The surface that this antibody Fv covered on its target, an acylphosphatase from unclassified Bacteroidota, comprised two helices and a neighbouring strand, with hydrophobic patches lying among charged side chains and accessible backbone.

Target sequence: MNSVSRVRIVITGNAQRVGFRHRAFQAAVALGITGKAMYVDQSLVIEAEGNDSDLGMFISWCHKGPAGSVIDNIEVVAIEKLHSKSFDIVSGVLAAKPLVTINV

Starting antibody: VH: EVQLQQSGPDLVKPGASVKISCKTSGYTFTDNSMHWVKQSHGKSLEWIGGIYPDSGRTSYNQKFKDKATMTVDKSSSTGYMELRSLTSEDSAVYYCTRLGFDDDSFTLTVYWGQGTLVTVSS VL: DIQMTQTTSSLSASLGDRVTITCSASQGILFSLNWYQQKPDGTVKLLIYYASKLGSGVPSRFSGSGSGTDYSLTISNLEPEDIATYYCQQFLPYPWTFGGGTKLEIK

This is the structural model for those sequences.
Amino acid sequence: MNSVSRVRIVITGNAQRVGFRHRAFQAAVALGITGKAMYVDQSLVIEAEGNDSDLGMFISWCHKGPAGSVIDNIEVVAIEKLHSKSFDIVSGVLAAKPLVTINV
Amino acid sequence: EVQLQQSGPDLVKPGASVKISCKTSGYTFTDNSMHWVKQSHGKSLEWIGGIYPDSGRTSYNQKFKDKATMTVDKSSSTGYMELRSLTSEDSAVYYCTRLGFDDDSFTLTVYWGQGTLVTVSS
Amino acid sequence: DIQMTQTTSSLSASLGDRVTITCSASQGILFSLNWYQQKPDGTVKLLIYYASKLGSGVPSRFSGSGSGTDYSLTISNLEPEDIATYYCQQFLPYPWTFGGGTKLEIK
């Protein structure tokens, strides 16, 4: 399947203190997933873009998380593709609101 | 090779408590979460909650938050669920489950115990 | 909470048949769906994870498909050991929720 999707994954629980963003980066690289991982407020937010099959495996990894993680909730929402070229770890101080009206 | 062995059936009186055990083998107890599921007569399945054996942290379905208490004993690789203040509505089969995820192959497994029948008699 | 619905509660089929069991969610679950088989003796095993991926040791006559809110389990070439009750379960948000089950019987 060649369909490409982008999702936003919002994880609550004890994700920050167990290296979740770094392990998410490693899993994303292994699966060819692009996007970013960031701390937004008290949640870990991951935007992931890739083939539907690879996204399925990445989301399955997110349900497990790294050793020692505790997952209180995971939300997954389809979002508009950005055609990202890499998977980046972003500072958690950013409030990432989508810019839905920007046309250039 | 992963096995979850649950304690045997219990016949208990209303108002009492029961503690169900779930002994695991064939997998590293602290690497995965353990979950409990209620199956009422008439086939419905309800997720009670989950526990992370490494930290002991729990997440409960709100419906069961005042009914069930999940604990673990790492040294025996055994999980427990205690049901308190039993009523006839608590009569059911209770299952423990283990989620296993292989980081190398990205495969998910879910193993179930054999179930424990709890009967609350009047 | 996400409600999971299996509208067919029981289904009769003959050996060798192809059967399809459906499951719908009250909102999109983005492939976060498992299928379980419960034998008459109460043993439960994972058949399909992530909507379409075959569980460990599960025969290839089982397959899963679907997207969004609508999912299905297909059993091709029905065998005697396939007589069971089949449950779908979403695992996207807590609380995890199950469909009501579909009991498969032999004519």

Structures and outcomes alike were computed rather than measured, with each replacement judged from a predicted interface. Numbering is sequential along each chain; HC and LC mark the antibody's heavy and light chains, and unmarked residues belong to the target.

Initially, CDR-H3 lay across the helices, CDR-H2 met Val70 and Ile71, and CDR-L3 reached from His63 to Val76. Each mutant was built on and compared with the reference, the best design up to that point.

## Mutant 1

LC p.Tyr94Arg + LC p.Trp96Phe changed CDR-L3. The tyrosine had rested on Asp72 and hydrogen-bonded through its backbone to Asn73, while the tryptophan had no consistent partner.

Predicted binding was much stronger, and this became the reference. LC Arg94 lay against His63 and Ile71, hydrogen-bonded to both backbones and the histidine side chain, and paired backbones with Ile74. LC Phe96 also met His63, and HC Ser59 bonded to the Asp72 backbone. Arginine's reach and multiple donors probably suited the exposed carbonyls, although either replacement could have contributed.

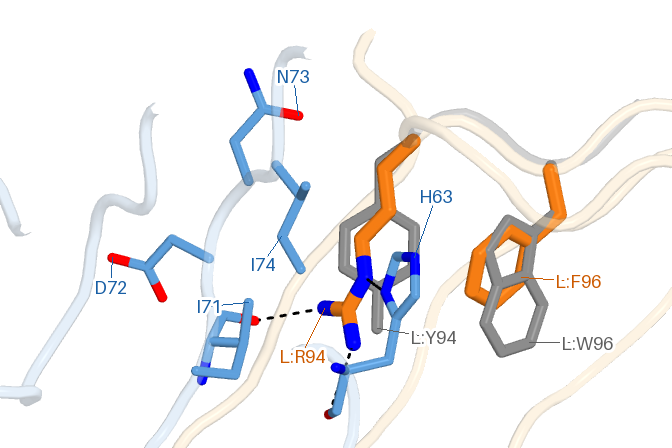
LC p.Tyr94Arg + LC p.Trp96Phe near His63 and Ile71, with the old binder overlaid on the new pose, old side chains gray, new ones orange and target residues blue. In every panel, a dashed line is a polar contact in that particular model; the discussion ignores those that don't recur across predictions.

## Mutant 2

HC p.Tyr52Glu replaced a CDR-H2 tyrosine that touched Val70 and Ile71 and bonded to the latter's backbone.

Predicted binding was essentially unchanged, so the reference stayed. Glutamate made no lasting contact, suggesting that the tyrosine's interactions were dispensable.

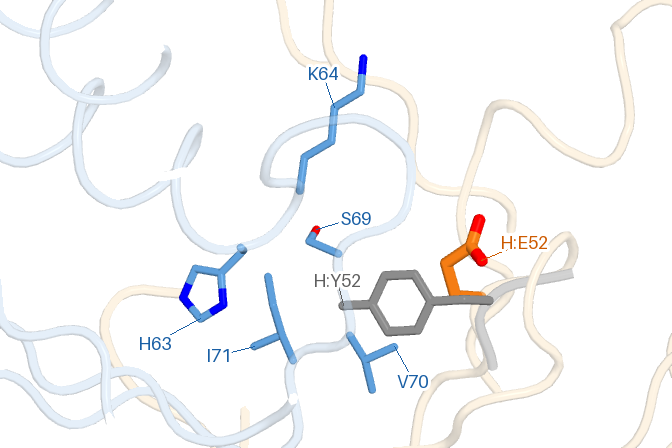
HC p.Tyr52Glu beside Val70 and Ile71.

## Mutant 3

HC p.Phe106Tyr + LC p.Leu30Ile altered a CDR-H3 ring lying on Ala30 and Leu31 and a CDR-L1 leucine against Asp52.

The pair made predicted binding much weaker. No reliable pose emerged, so contacts could not explain the loss. Burying a hydroxyl in a hydrophobic patch may have been costly, but neither replacement was tested alone.

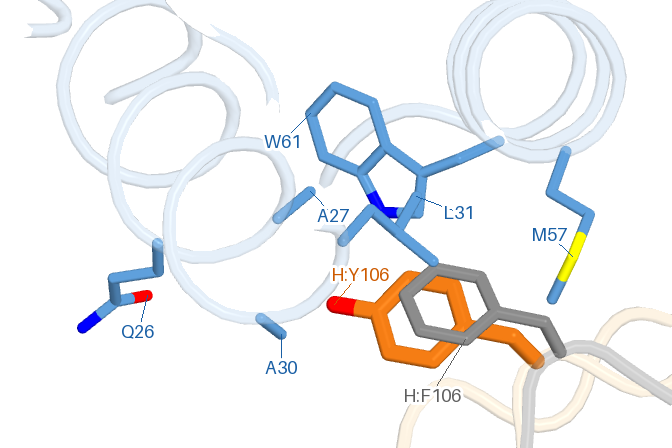
HC p.Phe106Tyr with Ala30, Leu31 and Met57.

## Mutant 4

HC p.Leu108Ile moved the branch point of a CDR-H3 side chain that had no regular contact with the target.

Stronger predicted binding made this the new reference. Isoleucine only grazed Ser60, while HC Phe106 regained a contact with Met57 and HC Tyr52 lost its bond to Ile71. The benefit may have been indirect, with branching near the backbone settling the loop against the helices.

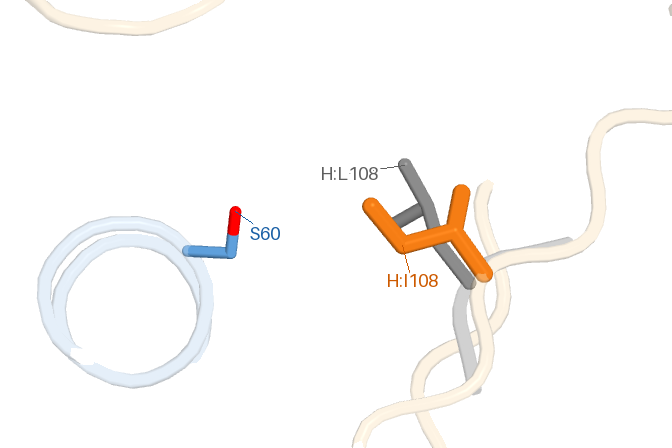
HC p.Leu108Ile near Ser60.

## Mutant 5

LC p.Ser32Gly + LC p.Arg94Leu removed a serine that brushed Gly56 and the arginine bonded to His63 and Ile71.

Binding was predicted to be weaker, and the pair was dropped. Glycine found no stable partner. LC Leu94 touched His63 and Asn73 and kept the backbone pairing with Ile74, but its side chain could not donate hydrogen bonds, a plausible source of the loss.

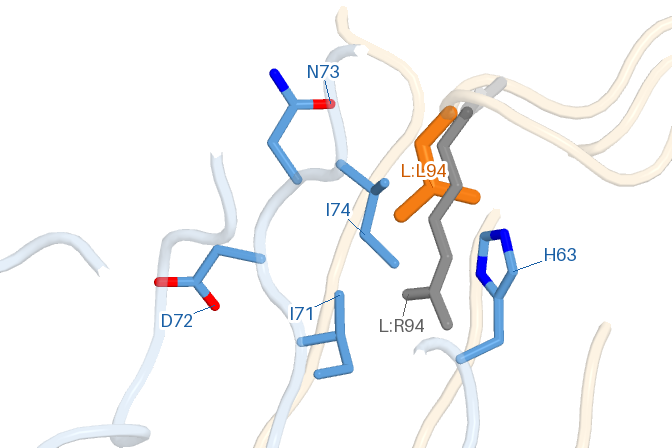
LC p.Arg94Leu with His63, Asn73 and Ile74.

## Mutant 6

LC p.Arg94Tyr + LC p.Phe96Tyr exchanged two residues that both lay against His63, restoring the original tyrosine at the first.

The reference held, as predicted binding weakened. LC Tyr94 touched His63 without the arginine's hydrogen bonds, and LC Tyr96 scarcely reached it. The bond from HC Ser59 to Asp72 also disappeared. Two phenol rings apparently fitted this site less well.

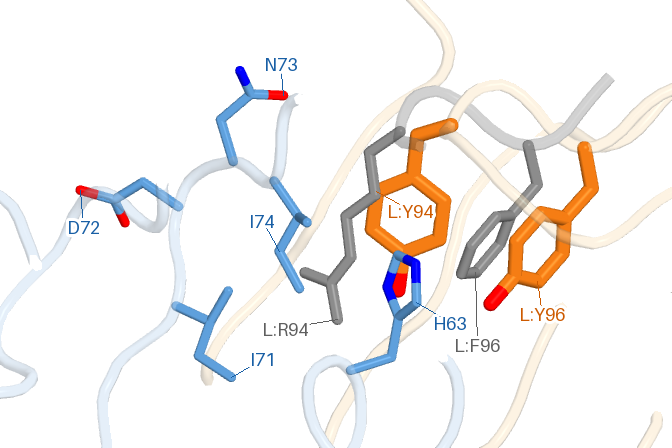
LC p.Arg94Tyr + LC p.Phe96Tyr around His63 and Ile71.

## Mutant 7

HC p.Phe101Leu + LC p.Arg94Tyr combined the same reversion beside His63 with replacement of a CDR-H3 ring seated on Ser60, Trp61 and Lys64.

Predicted binding came out weaker, and the mutant was set aside. HC Leu101 preserved the ring's contacts and the backbone bond to Lys64, whereas LC Tyr94 again lacked the arginine's bonds. The light-chain replacement was therefore the likelier cause.

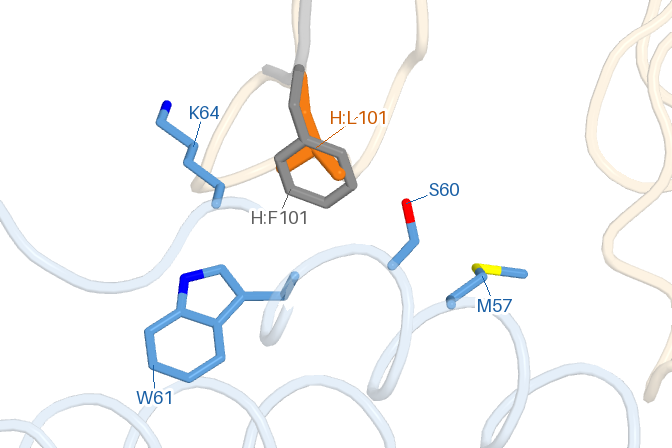
HC p.Phe101Leu against Ser60, Trp61 and Lys64.

## Mutant 8

LC p.Phe91Pro changed a CDR-L3 residue whose backbone hydrogen-bonded to His63.

This single replacement left predicted binding much weaker. Proline only skimmed His63, and despite some new contacts elsewhere, HC Asp103 lost its salt bridge to Lys64 and HC Ser59 its bond to Asp72. Removing the aromatic ring while constraining the backbone may have shifted how both chains sat.

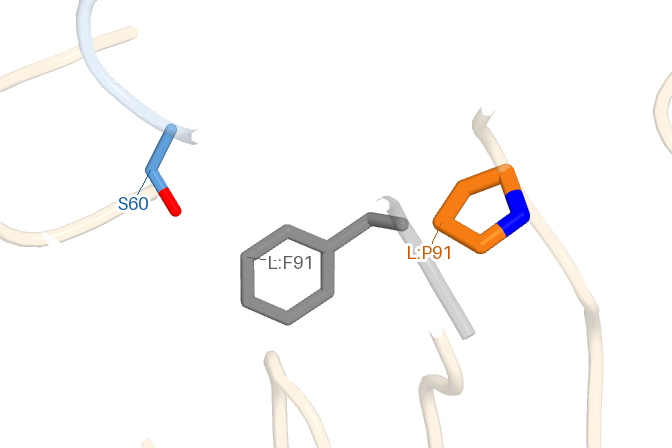
LC p.Phe91Pro near Ser60.

## Mutant 9

LC p.Phe31Trp + LC p.Arg94Asn enlarged a ring resting on Asp52 and Ser53 and shortened the side chain spanning His63 and Ile71.

The result was weaker predicted binding, and neither was kept. Tryptophan retained only Ser53, and asparagine bonded only to the Ile74 backbone. Polarity without reach seemed a poor substitute for arginine, though the tryptophan may have shared the blame.

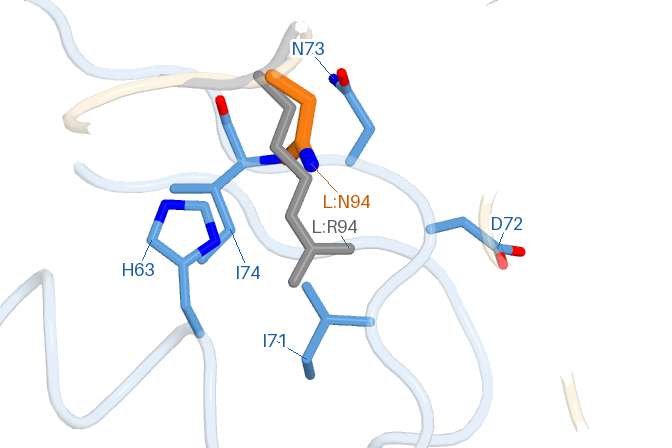
LC p.Arg94Asn with His63, Ile71 and Ile74.

## Mutant 10

HC p.Asp31Tyr + HC p.Tyr52Leu replaced a CDR-H1 aspartate at the fringe of Lys64 and the tyrosine that now touched Val70 and bonded to the His63 backbone.

Predicted binding was weaker than for the reference. HC Tyr31 engaged nothing consistently, and HC Leu52 just brushed Ser69. Since glutamate had been tolerated at HC 52, losing that tyrosine seemed insufficient to explain the result; leucine itself or the missing aspartate may have mattered.

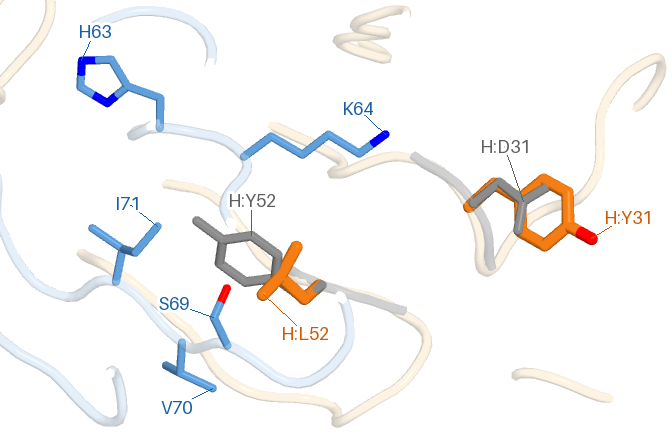
HC p.Asp31Tyr + HC p.Tyr52Leu near Lys64, Ser69 and Val70.

## Mutant 11

HC p.Phe101Leu + LC p.Pro93Leu changed the ring on Ser60, Trp61 and Lys64 together with a CDR-L3 proline in marginal contact with His63, Ile74 and Val76.

Predicted binding grew stronger, and both entered the reference. HC Leu101 kept the ring's contacts, while LC Leu93 settled on Glu75 and Val76. Backbone bonds from LC Phe91 to His63 and LC Arg94 to Ile74 were lost. Better nonpolar coverage of the strand plausibly compensated, although neither replacement was isolated.

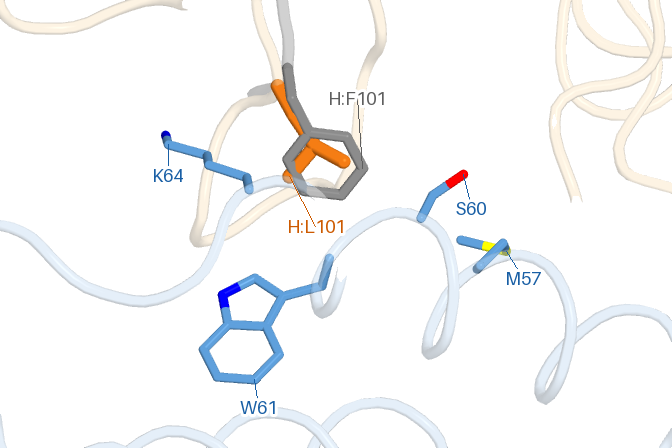
HC p.Phe101Leu with Met57, Ser60, Trp61 and Lys64.

## Mutant 12

LC p.Leu92Pro + LC p.Phe96Tyr replaced a leucine that touched Ile59 and bonded through its backbone to His63, along with the ring against that histidine.

Much weaker predicted binding ruled the pair out. Proline kept the leucine's contacts and added packing on Ser60 and His63, but LC Tyr96 hardly met His63. LC Arg94 lost its bond to the histidine side chain and its packing on Ile71, so either replacement may have disturbed the arginine's placement.

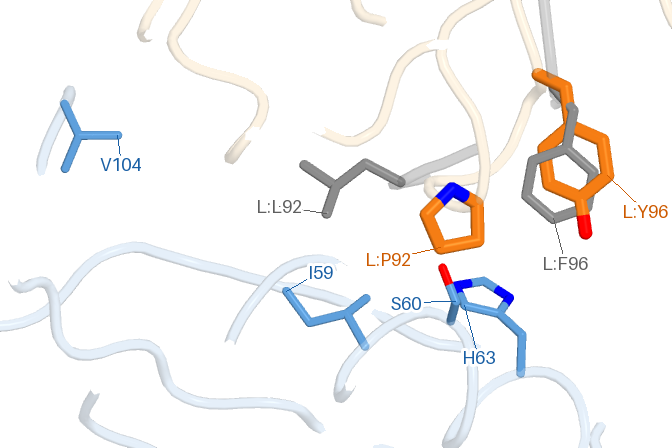
LC p.Leu92Pro + LC p.Phe96Tyr beside Ile59, Ser60 and His63.

## Mutant 13

HC p.Ser55Leu enlarged a CDR-H2 residue that lightly touched Val70.

Predicted binding hardly moved, and the serine stayed. Leucine reached Gly68 and HC Arg57 bonded to the Lys64 backbone, but that arginine left Val70 and HC Tyr52 left His63 and Ile71. Gains and losses seemingly cancelled.

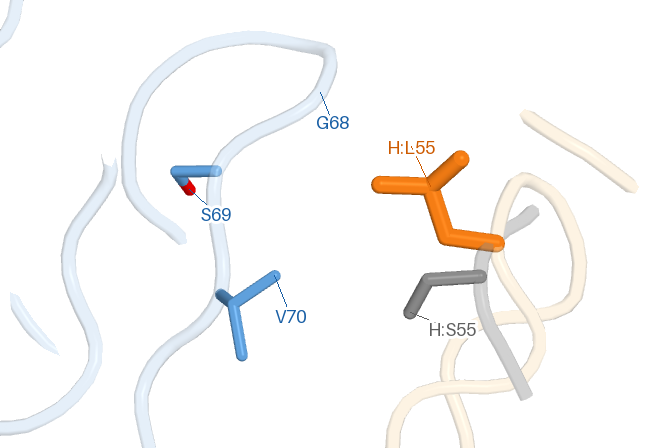
HC p.Ser55Leu near Gly68, Ser69 and Val70.

## Mutant 14

LC p.Phe31Leu + LC p.Ser32Thr altered CDR-L1, where the ring covered Asn2, Asp52 and Ser53 and the serine grazed Gly56.

With predicted binding about equal, the reference was retained. Leucine held only Asp52, while threonine sat more closely on Gly56. Its added methyl may have offset the lost ring, or this edge may have contributed little.

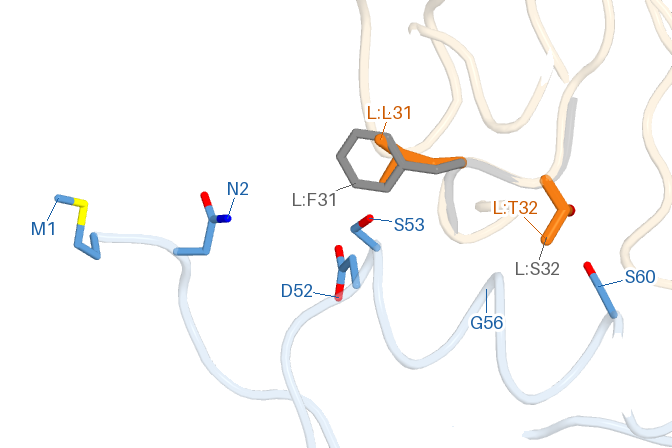
LC p.Phe31Leu + LC p.Ser32Thr with Asn2, Asp52, Ser53 and Gly56.

## Mutant 15

LC p.Leu30Phe put an aromatic ring in place of the leucine against Asp52.

No clear change in predicted binding followed, and the leucine remained. Phenylalanine touched Val7 and Leu55 as well as Asp52; the contacts did not explain why wider coverage brought no benefit.

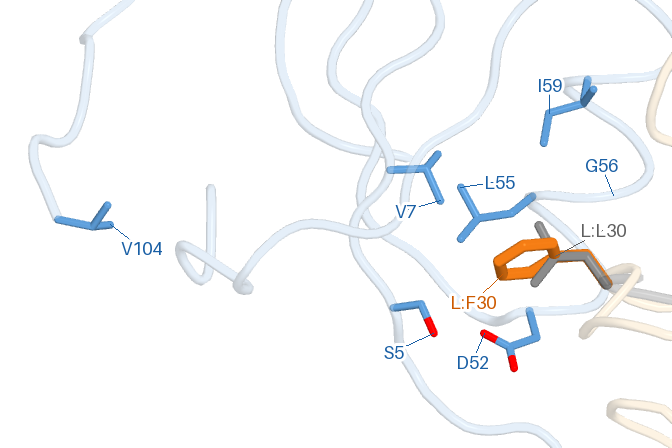
LC p.Leu30Phe beside Val7, Asp52 and Leu55.

## Mutant 16

LC p.Tyr50Asp + LC p.Leu92Thr replaced a CDR-L2 ring lying on Met57 and Ser60 and the leucine on Ile59.

Predicted binding became much weaker, and both were discarded. Aspartate still touched Met57 and hydrogen-bonded to Ser60, while threonine kept the backbone bond to His63 but lost Ile59. New hydrogen bonds probably could not repay the reduced hydrophobic cover and the cost of stripping water from a charge.

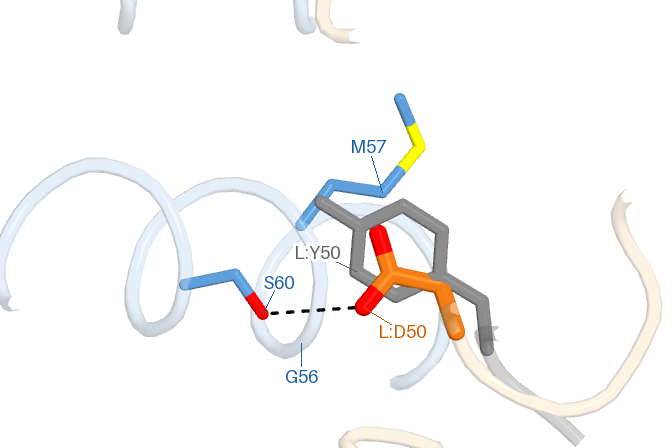
LC p.Tyr50Asp with Gly56, Met57 and Ser60.

## What the predictions favored

The best design was mutant 11, whose predicted binding was much stronger than that of the starting antibody. It carried HC p.Phe101Leu + HC p.Leu108Ile + LC p.Pro93Leu + LC p.Tyr94Arg + LC p.Trp96Phe.

Final antibody: VH: EVQLQQSGPDLVKPGASVKISCKTSGYTFTDNSMHWVKQSHGKSLEWIGGIYPDSGRTSYNQKFKDKATMTVDKSSSTGYMELRSLTSEDSAVYYCTRLGLDDDSFTITVYWGQGTLVTVSS VL: DIQMTQTTSSLSASLGDRVTITCSASQGILFSLNWYQQKPDGTVKLLIYYASKLGSGVPSRFSGSGSGTDYSLTISNLEPEDIATYYCQQFLLRPFTFGGGTKLEIK

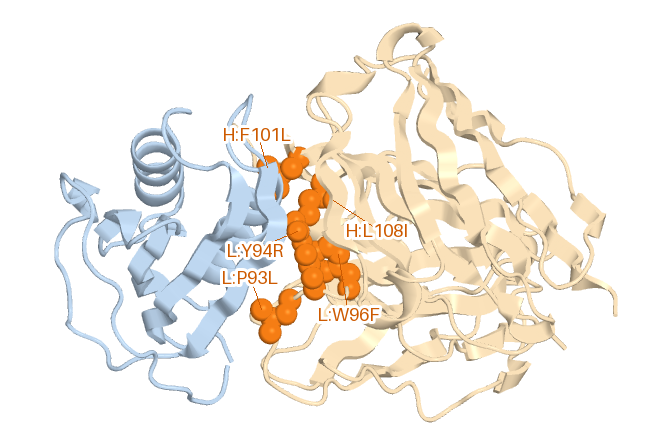
The whole final complex, with the target pale blue, the antibody pale orange and side chains differing from the start as orange spheres.

The predictions favored a CDR-L3 fitted around His63 and the adjacent strand: a long hydrogen-bond donor, arginine, at LC 94, phenylalanine at LC 91 and LC 96, and leucine at LC 92 and LC 93 to cover Ile59 and Val76. Across the helices, they favored hydrophobic side chains, with leucine or phenylalanine at HC 101, phenylalanine at HC 106, a supporting isoleucine at HC 108 and tyrosine at LC 50. HC Asp103 paired with Arg23 and Lys64, though it was never varied.

HC 52, HC 55 and LC 30 to 32 tolerated some replacements without gain. The changes to avoid, mostly judged from paired replacements, were proline at LC 91 or LC 92, loss of the LC 94 arginine, an added hydroxyl at LC 96 or HC 106, and small polar residues over Met57 and Ile59.